Substitutions in a minibinder against a Flavobacterium DUF5071 domain-containing protein

The binder covered a mostly helical surface of its target, a DUF5071 domain-containing protein from Flavobacterium, where nonpolar and aromatic side chains lay among charged ones. All structures and binding outcomes here came from computation, and none was measured.

Target sequence: MRNELQNIFDLIPKEKGDYKRAKNLKNYNVAELKPIIPNLLEWIQDMNWPISGIVAEYLVDNFIEIENEIYPILITVDHIWKWNVINIFKDLIVDEKNIEIIKRIAKNPTEMEKSEELDLLCKEVVEKRKW

Starting binder, 94 residues: NEVIEFLKELIEIFKNKPPEELEKIFIEILEELIEELKKYDPDDDDVKGLESQLKFKKKYGSYPKDSERLQKAFLEILKELLKKYEKKEKEEKQ

Here is the predicted structure of the unmutated complex.
């Protein structure tokens, strides 16, 4: 137990340029990484960070197993993180709780959601997915 | 040495141009940087990371108000690359 928790948490990239850890994620089945998926999702808060694309690619490839972890992000006030999550996973989202949030933003955005163009993104997603 | 001078040139560009202008030319700059670094070491992890960034940006685009974050993040990347190649140059002279 203790050793496995240390090993799993050691797989989280330590810094924005930690390409080695980011690339190594592909060597693990997502079931093994479930406890650190929230930490991996933090790496897509800003897609300009050097490793964010590598981490995002792993999450996309395993999205069926990790979709439940995006709900807390979709209800956060961090609208850039929310924008990135919606944009990256738009073709993969199937959970009704997540769909309802995206539909609400598309139809009834807050002023902050409008100013960050979340409403435009969500309208595009609703139209494309025919929700 | 040529990589070092190229990196210094890119750092000056990214420090001195408005973020919105940098965003418009970012893909071209990233492609040029990758090409120059591959002349030195095509299997380098930094090169592969930049290629992933290029692929991702072309496929997904970016958050529309992202130009200042792009500027800041890429300057950090360039400065770390410069330190790496300056260290390599000193080690080669010894």

The starting binder met the target through its third and fourth helices and the loop between them. Each design was made from, and compared with, the parent sequence, meaning the one with the strongest predicted binding up to that point.

Design 1. With phenylalanine 56 to valine and lysine 57 to isoleucine, the binder was predicted to bind far less avidly than the parent sequence. In the third helix, Phe56 had rested against target Met47, Gly53, Ala56 and Ile88, and Lys57 had hydrogen-bonded to target Asn48. The variant could not be placed reliably on the target. Lost nonpolar bulk, the lost hydrogen bond or both may have been responsible.

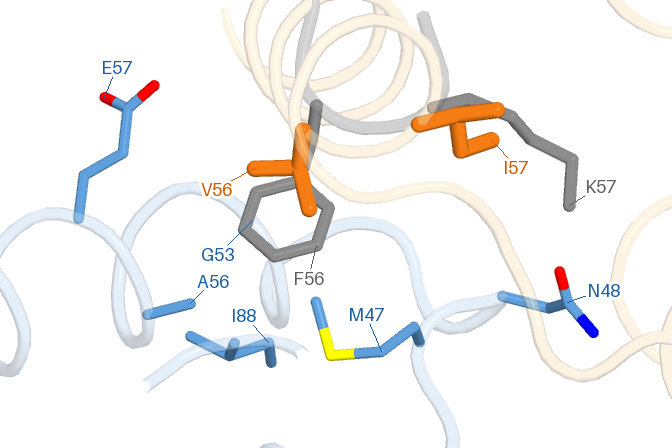
Phenylalanine 56 to valine and lysine 57 to isoleucine, with old side chains in gray, new ones in orange and target Met47, Asn48, Gly53, Ala56, Glu57 and Ile88 in blue. These views use one predicted model apiece and draw its polar contacts as dashes; the text follows the consensus of the predictions, so the two can differ.

Design 2. For the arginine 69 to histidine variant, predicted affinity held steady. Arg69, in the fourth helix, had leaned on target Ile80, whereas the shorter histidine only grazed target Asp46, Asn48 and Ile80. Close contact with Ile80 seemed to matter little here, and arginine stayed.

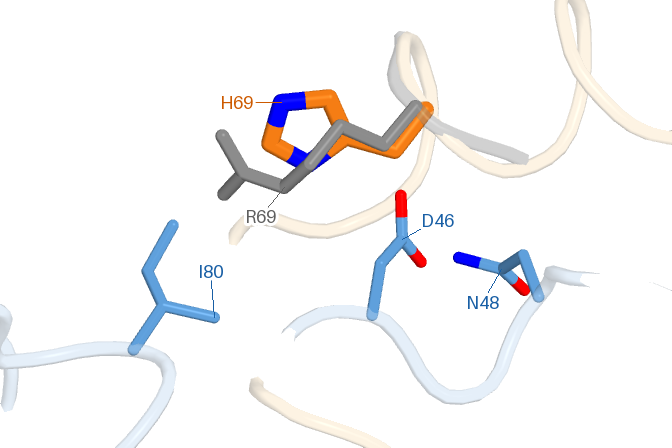
Arginine 69 to histidine, beside target Asp46, Asn48 and Ile80.

Design 3. Following tyrosine 63 to lysine, the binder was expected to bind more strongly. This loop tyrosine had lain against target Ile80, Trp83 and Glu116 and hydrogen-bonded to the glutamate. Lysine kept those neighbours and formed a salt bridge with Glu116. A flexible, positive side chain plausibly suited this acidic edge better than a bulky ring. The variant became the parent sequence.

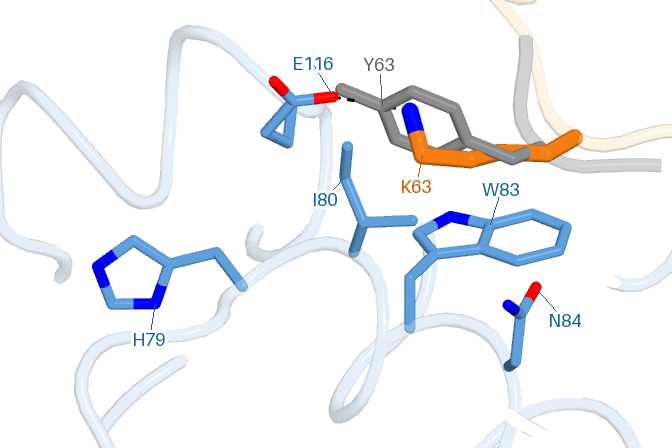
Tyrosine 63 to lysine, with target His79, Ile80, Trp83, Asn84 and Glu116.

Design 4. Computationally, the binder carrying lysine 63 to threonine bound comparably to the parent sequence. Threonine gave up target Ile80 and the Glu116 salt bridge, stayed against Trp83 and hydrogen-bonded to Asn84. The salt bridge was therefore apparently replaceable, and shedding the tyrosine ring may have been part of the earlier gain. Lysine was retained.

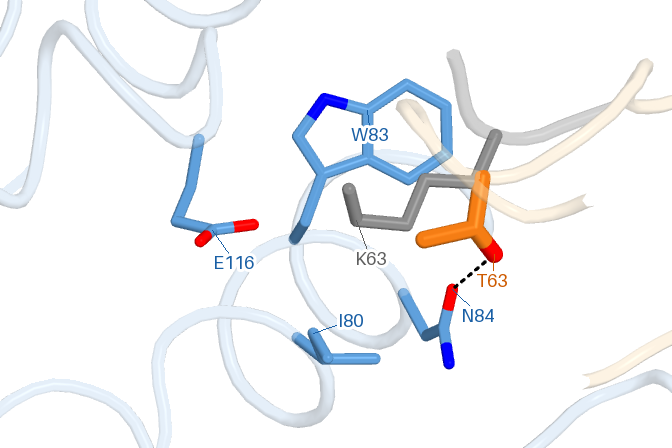
Lysine 63 to threonine, with target Ile80, Trp83, Asn84 and Glu116.

Design 5. When lysine 48 to threonine and phenylalanine 56 to isoleucine were made together, predicted binding went up. In the third helix, Thr48 settled against target Lys23, which the lysine had only brushed, removing a possible repulsion between like charges. Ile56 kept target Met47 and Gly53 but lost Ala56 and Ile88. Binder Ser52 gained hydrogen bonds to target Glu57 and the backbone of Gly53 and Ile54, suggesting that the helix sat differently. Neither substitution could be credited alone, and both entered the parent sequence.

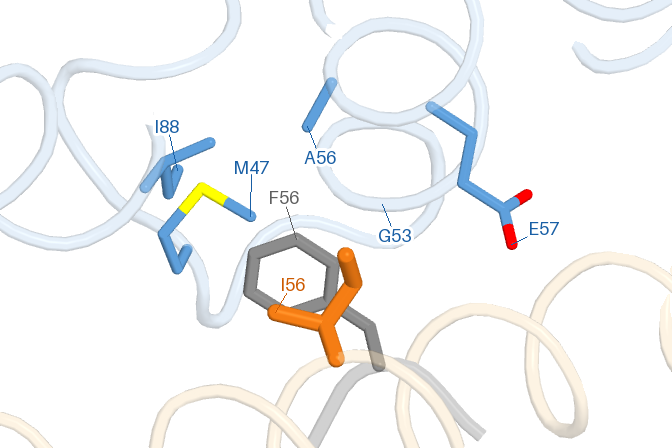
Phenylalanine 56 to isoleucine, with target Met47, Gly53, Ala56, Glu57 and Ile88.

Design 6. The lysine 93 to asparagine variant was predicted to bind about as well as the parent sequence. At the far end of the fourth helix, neither residue made lasting contact with the target, which probably explained the tolerance. The substitution was not kept.

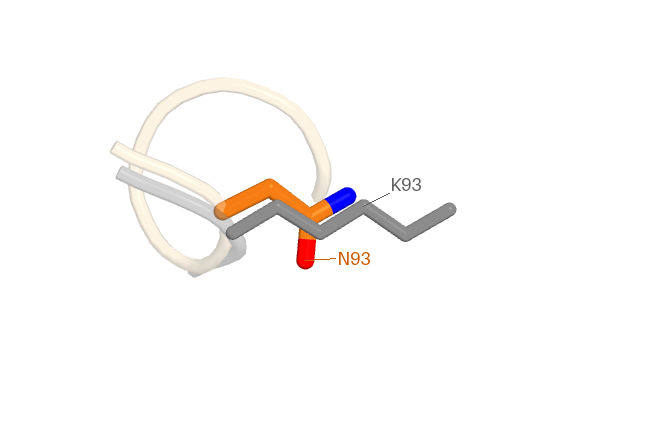
Lysine 93 to asparagine, with no target residue near enough to be drawn.

Design 7. For the tyrosine 60 to threonine variant, computed affinity declined. Tyr60, late in the third helix, had covered target Ile88 and made a backbone hydrogen bond to Asn87. Threonine formed hydrogen bonds with target Asn87 and Lys90 but left Ile88, and binder Ser52 lost its bonds to the target backbone. The added polar contacts seemingly could not replace a ring over a nonpolar side chain, and tyrosine stayed.

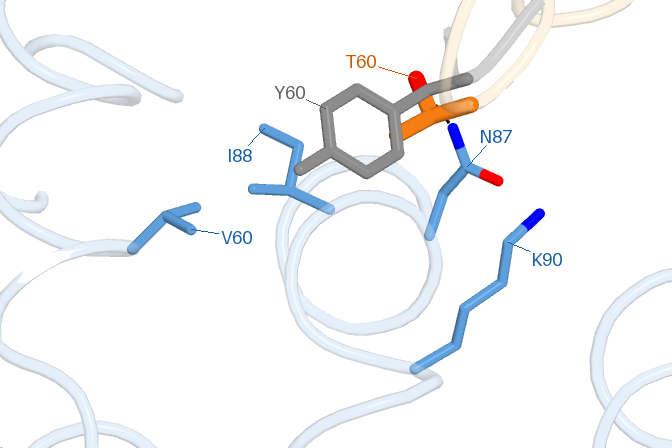
Tyrosine 60 to threonine, with target Val60, Asn87, Ile88 and Lys90.

Design 8. Following tyrosine 60 to phenylalanine and glycine 61 to methionine, modelled binding was far weaker. Phe60 lay against target Asn87 and Ile88, without the former backbone hydrogen bond. In the loop, Gly61 had scarcely reached target Asn87, while methionine made a backbone hydrogen bond to it and contacted Trp83, Leu121 and Glu124. These added contacts did not explain the decline. The loop may have needed glycine's conformational freedom, but the missing tyrosine hydroxyl could also have mattered. Both substitutions were dropped.

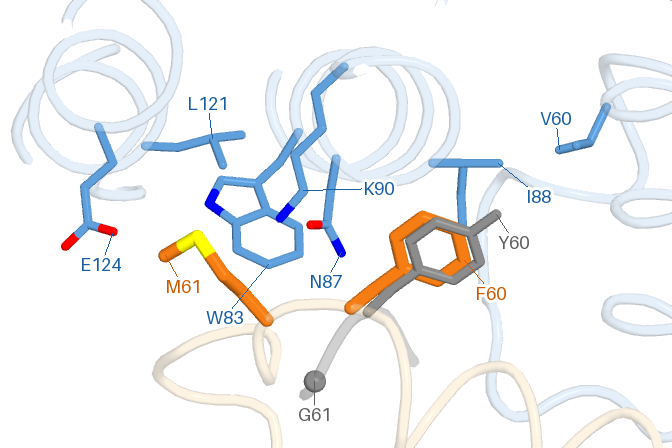
Tyrosine 60 to phenylalanine and glycine 61 to methionine, with target Val60, Trp83, Asn87, Ile88, Lys90, Leu121 and Glu124.

Design 9. In the calculations, the binder carrying arginine 69 to glutamine compared unfavorably with the parent sequence. By now Arg69 formed a salt bridge with target Asp46 as well as touching Ile80, and neutral glutamine merely skimmed Asp46 and Asn48. Losing the charge pair may have been the cost, since histidine had been tolerated in an earlier parent sequence that lacked this bridge. Arginine remained.

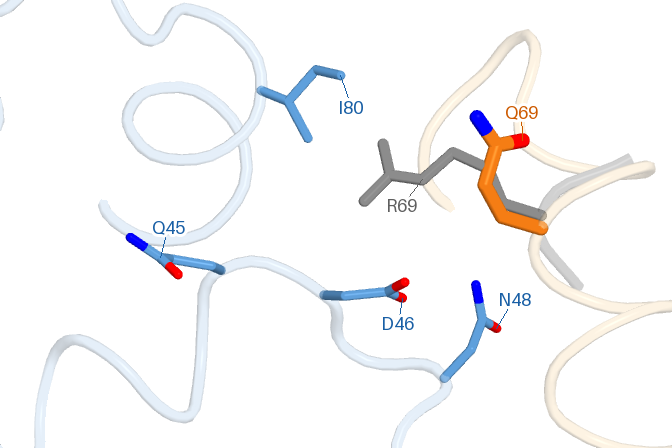
Arginine 69 to glutamine, with target Gln45, Asp46, Asn48 and Ile80.

Design 10. When lysine 65 to serine was made, predicted binding went down sharply. This loop lysine had hydrogen-bonded to the backbone of target Ser115 and lain along Glu117. Serine hydrogen-bonded to Glu117 instead, while binder Lys63 lost target Ile80 and binder Pro64 lost target Trp83. The long, positive side chain probably helped seat the whole loop on this acidic stretch, and it was retained.

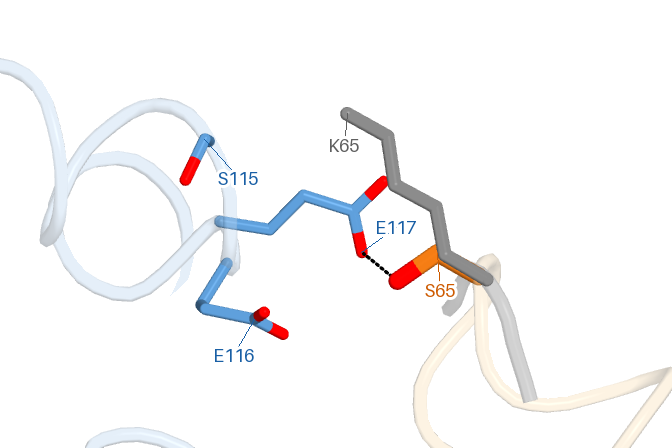
Lysine 65 to serine, with target Ser115, Glu116 and Glu117.

Design 11. The lysine 55 to tryptophan variant was expected to bind about as avidly as the parent sequence. At this third-helix position, tryptophan still touched target Glu57 but could not reproduce lysine's salt bridge, and binder Ser52 lost its hydrogen bonds to the target. Either the broad ring compensated or those polar contacts contributed little. Lysine stayed.

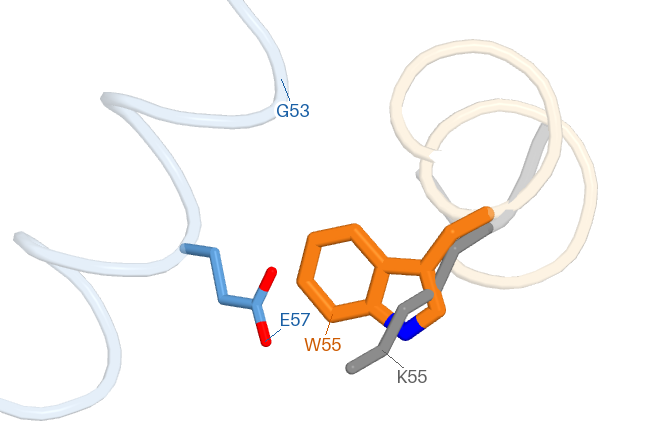
Lysine 55 to tryptophan, with target Gly53 and Glu57.

Design 12. For the glutamine 53 to phenylalanine variant, modelled affinity was essentially unchanged. Gln53, in the third helix, had hovered at the edge of the target loop from Met47 to Pro50, and phenylalanine pressed against Asn48, Trp49 and Pro50. Binder Leu70 and Ala73 also gained contacts with that loop, but Ser52 lost its bonds to the target backbone. Gains and losses may have cancelled, and the substitution was not adopted.

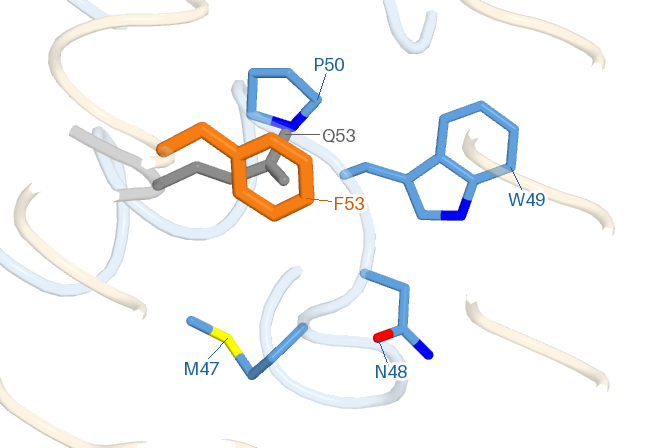
Glutamine 53 to phenylalanine, with target Met47, Asn48, Trp49 and Pro50.

Design 13. Following aspartate 45 to asparagine and isoleucine 77 to serine, the binder was predicted to bind more weakly. In the third helix, Asn45 stayed against target Tyr19 but reduced the salt bridge with Lys23 to a hydrogen bond. In the fourth, small, polar Ser77 hardly reached target Pro50, which isoleucine had covered. Either loss could have caused the decline, and neither substitution was kept.

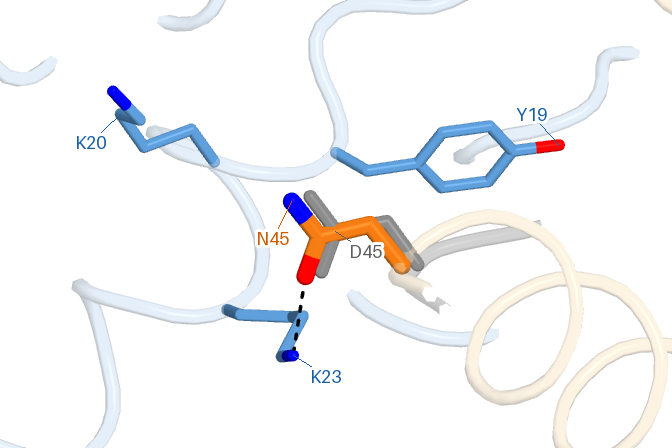
Aspartate 45 to asparagine, with target Tyr19, Lys20 and Lys23.

Design 14. Computationally, the binder carrying glutamine 53 to tryptophan and proline 64 to asparagine bound far less favorably than the parent sequence. Trp53 contacted target Asn48, Trp49 and Pro50, much as phenylalanine had, and hydrogen-bonded to the Met47 backbone. Asn64 made a backbone hydrogen bond to target Glu117 but lost proline's contact with Trp83, and binder Lys63 left target Ile80. The resemblance to design 10 suggested an unseated binder loop, although the larger ring at 53 could not be excluded as a cause. Both were discarded.

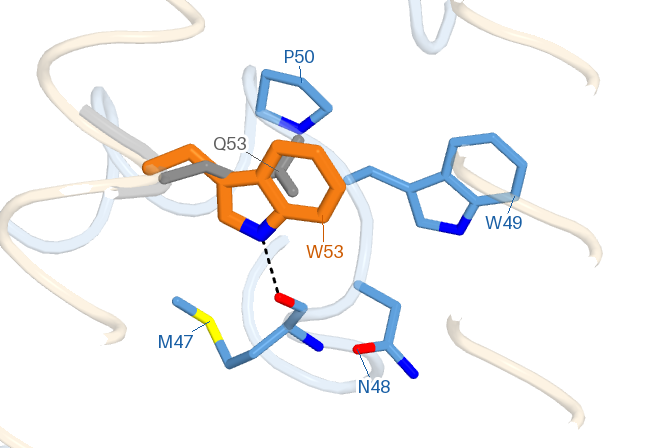
Glutamine 53 to tryptophan, with target Met47, Asn48, Trp49 and Pro50.

Design 15. When aspartate 46 to methionine was made, predicted binding rose. Binder Asp46, in the third helix, had made only glancing contact with target Tyr19. Methionine lay against that tyrosine, and binder Asp45 drew up against target Lys23. A flexible, nonpolar side chain likely matched the aromatic ring better than a carboxylate did. This variant became the parent sequence.

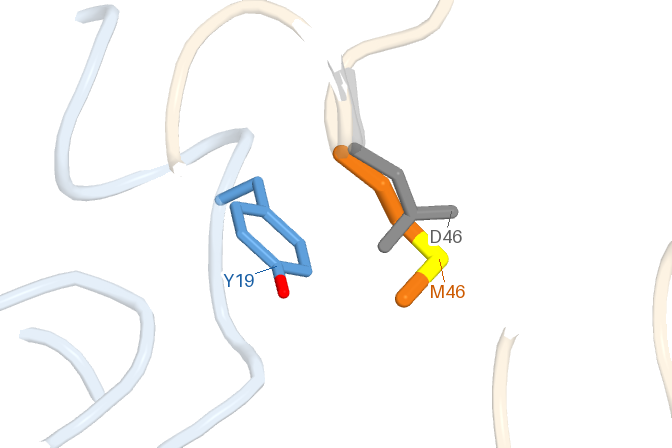
Aspartate 46 to methionine, beside target Tyr19.

Design 16. The serine 52 to glutamine variant was predicted to bind less avidly than the parent sequence. Ser52, in the third helix, had sat against target Gly53 and Ile54, hydrogen-bonding to the Ile54 backbone. Glutamine touched both but bonded to Glu57 instead. Since designs 11 and 12 had lost the backbone bond without a predicted penalty, extra bulk so near the target helix seemed the likelier cause. Serine stayed.

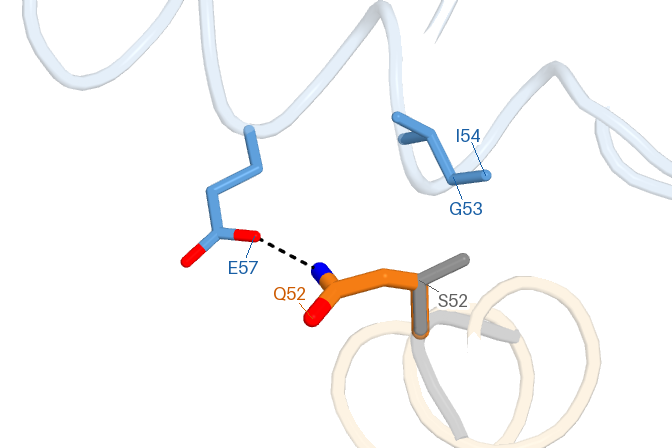
Serine 52 to glutamine, with target Gly53, Ile54 and Glu57.

The best binder overall was design 15, which carried aspartate 46 to methionine, lysine 48 to threonine, phenylalanine 56 to isoleucine and tyrosine 63 to lysine. Its interface was modelled with confidence, and its predicted binding was far stronger than that of the starting binder.

Final binder: NEVIEFLKELIEIFKNKPPEELEKIFIEILEELIEELKKYDPDDDMVTGLESQLKIKKKYGSKPKDSERLQKAFLEILKELLKKYEKKEKEEKQ

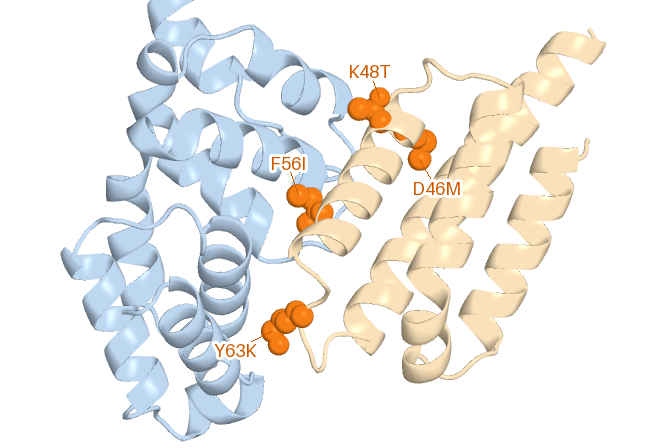
The whole final complex, with the target in pale blue, the binder in pale orange and side chains that differ from the start as orange spheres.

Along the binder's third helix, the predictions favored a nonpolar residue at 46 against target Tyr19, a small one at 52 beside target Gly53 and Ile54, and tyrosine at 60 over target Ile88. Thr48 near target Lys23 and Ile56 on target Met47 were favored as a pair. In the loop, they favored lysine or threonine over tyrosine at 63, and a long, positive side chain at 65 facing target Ser115 and Glu117. Arginine at 69 suited target Asp46. Paired substitutions gave less certain support for keeping binder Asp45 near target Lys23, Ile77 on target Pro50, and Lys57, Gly61 and Pro64. Binder positions 53, 55 and 93 each tolerated a substitution without gain. The predictions argued against enlarging residue 52, trading the ring at 60 for a small polar group, or pulling the binder loop off target Ile80 and Trp83, even when new hydrogen bonds formed in exchange.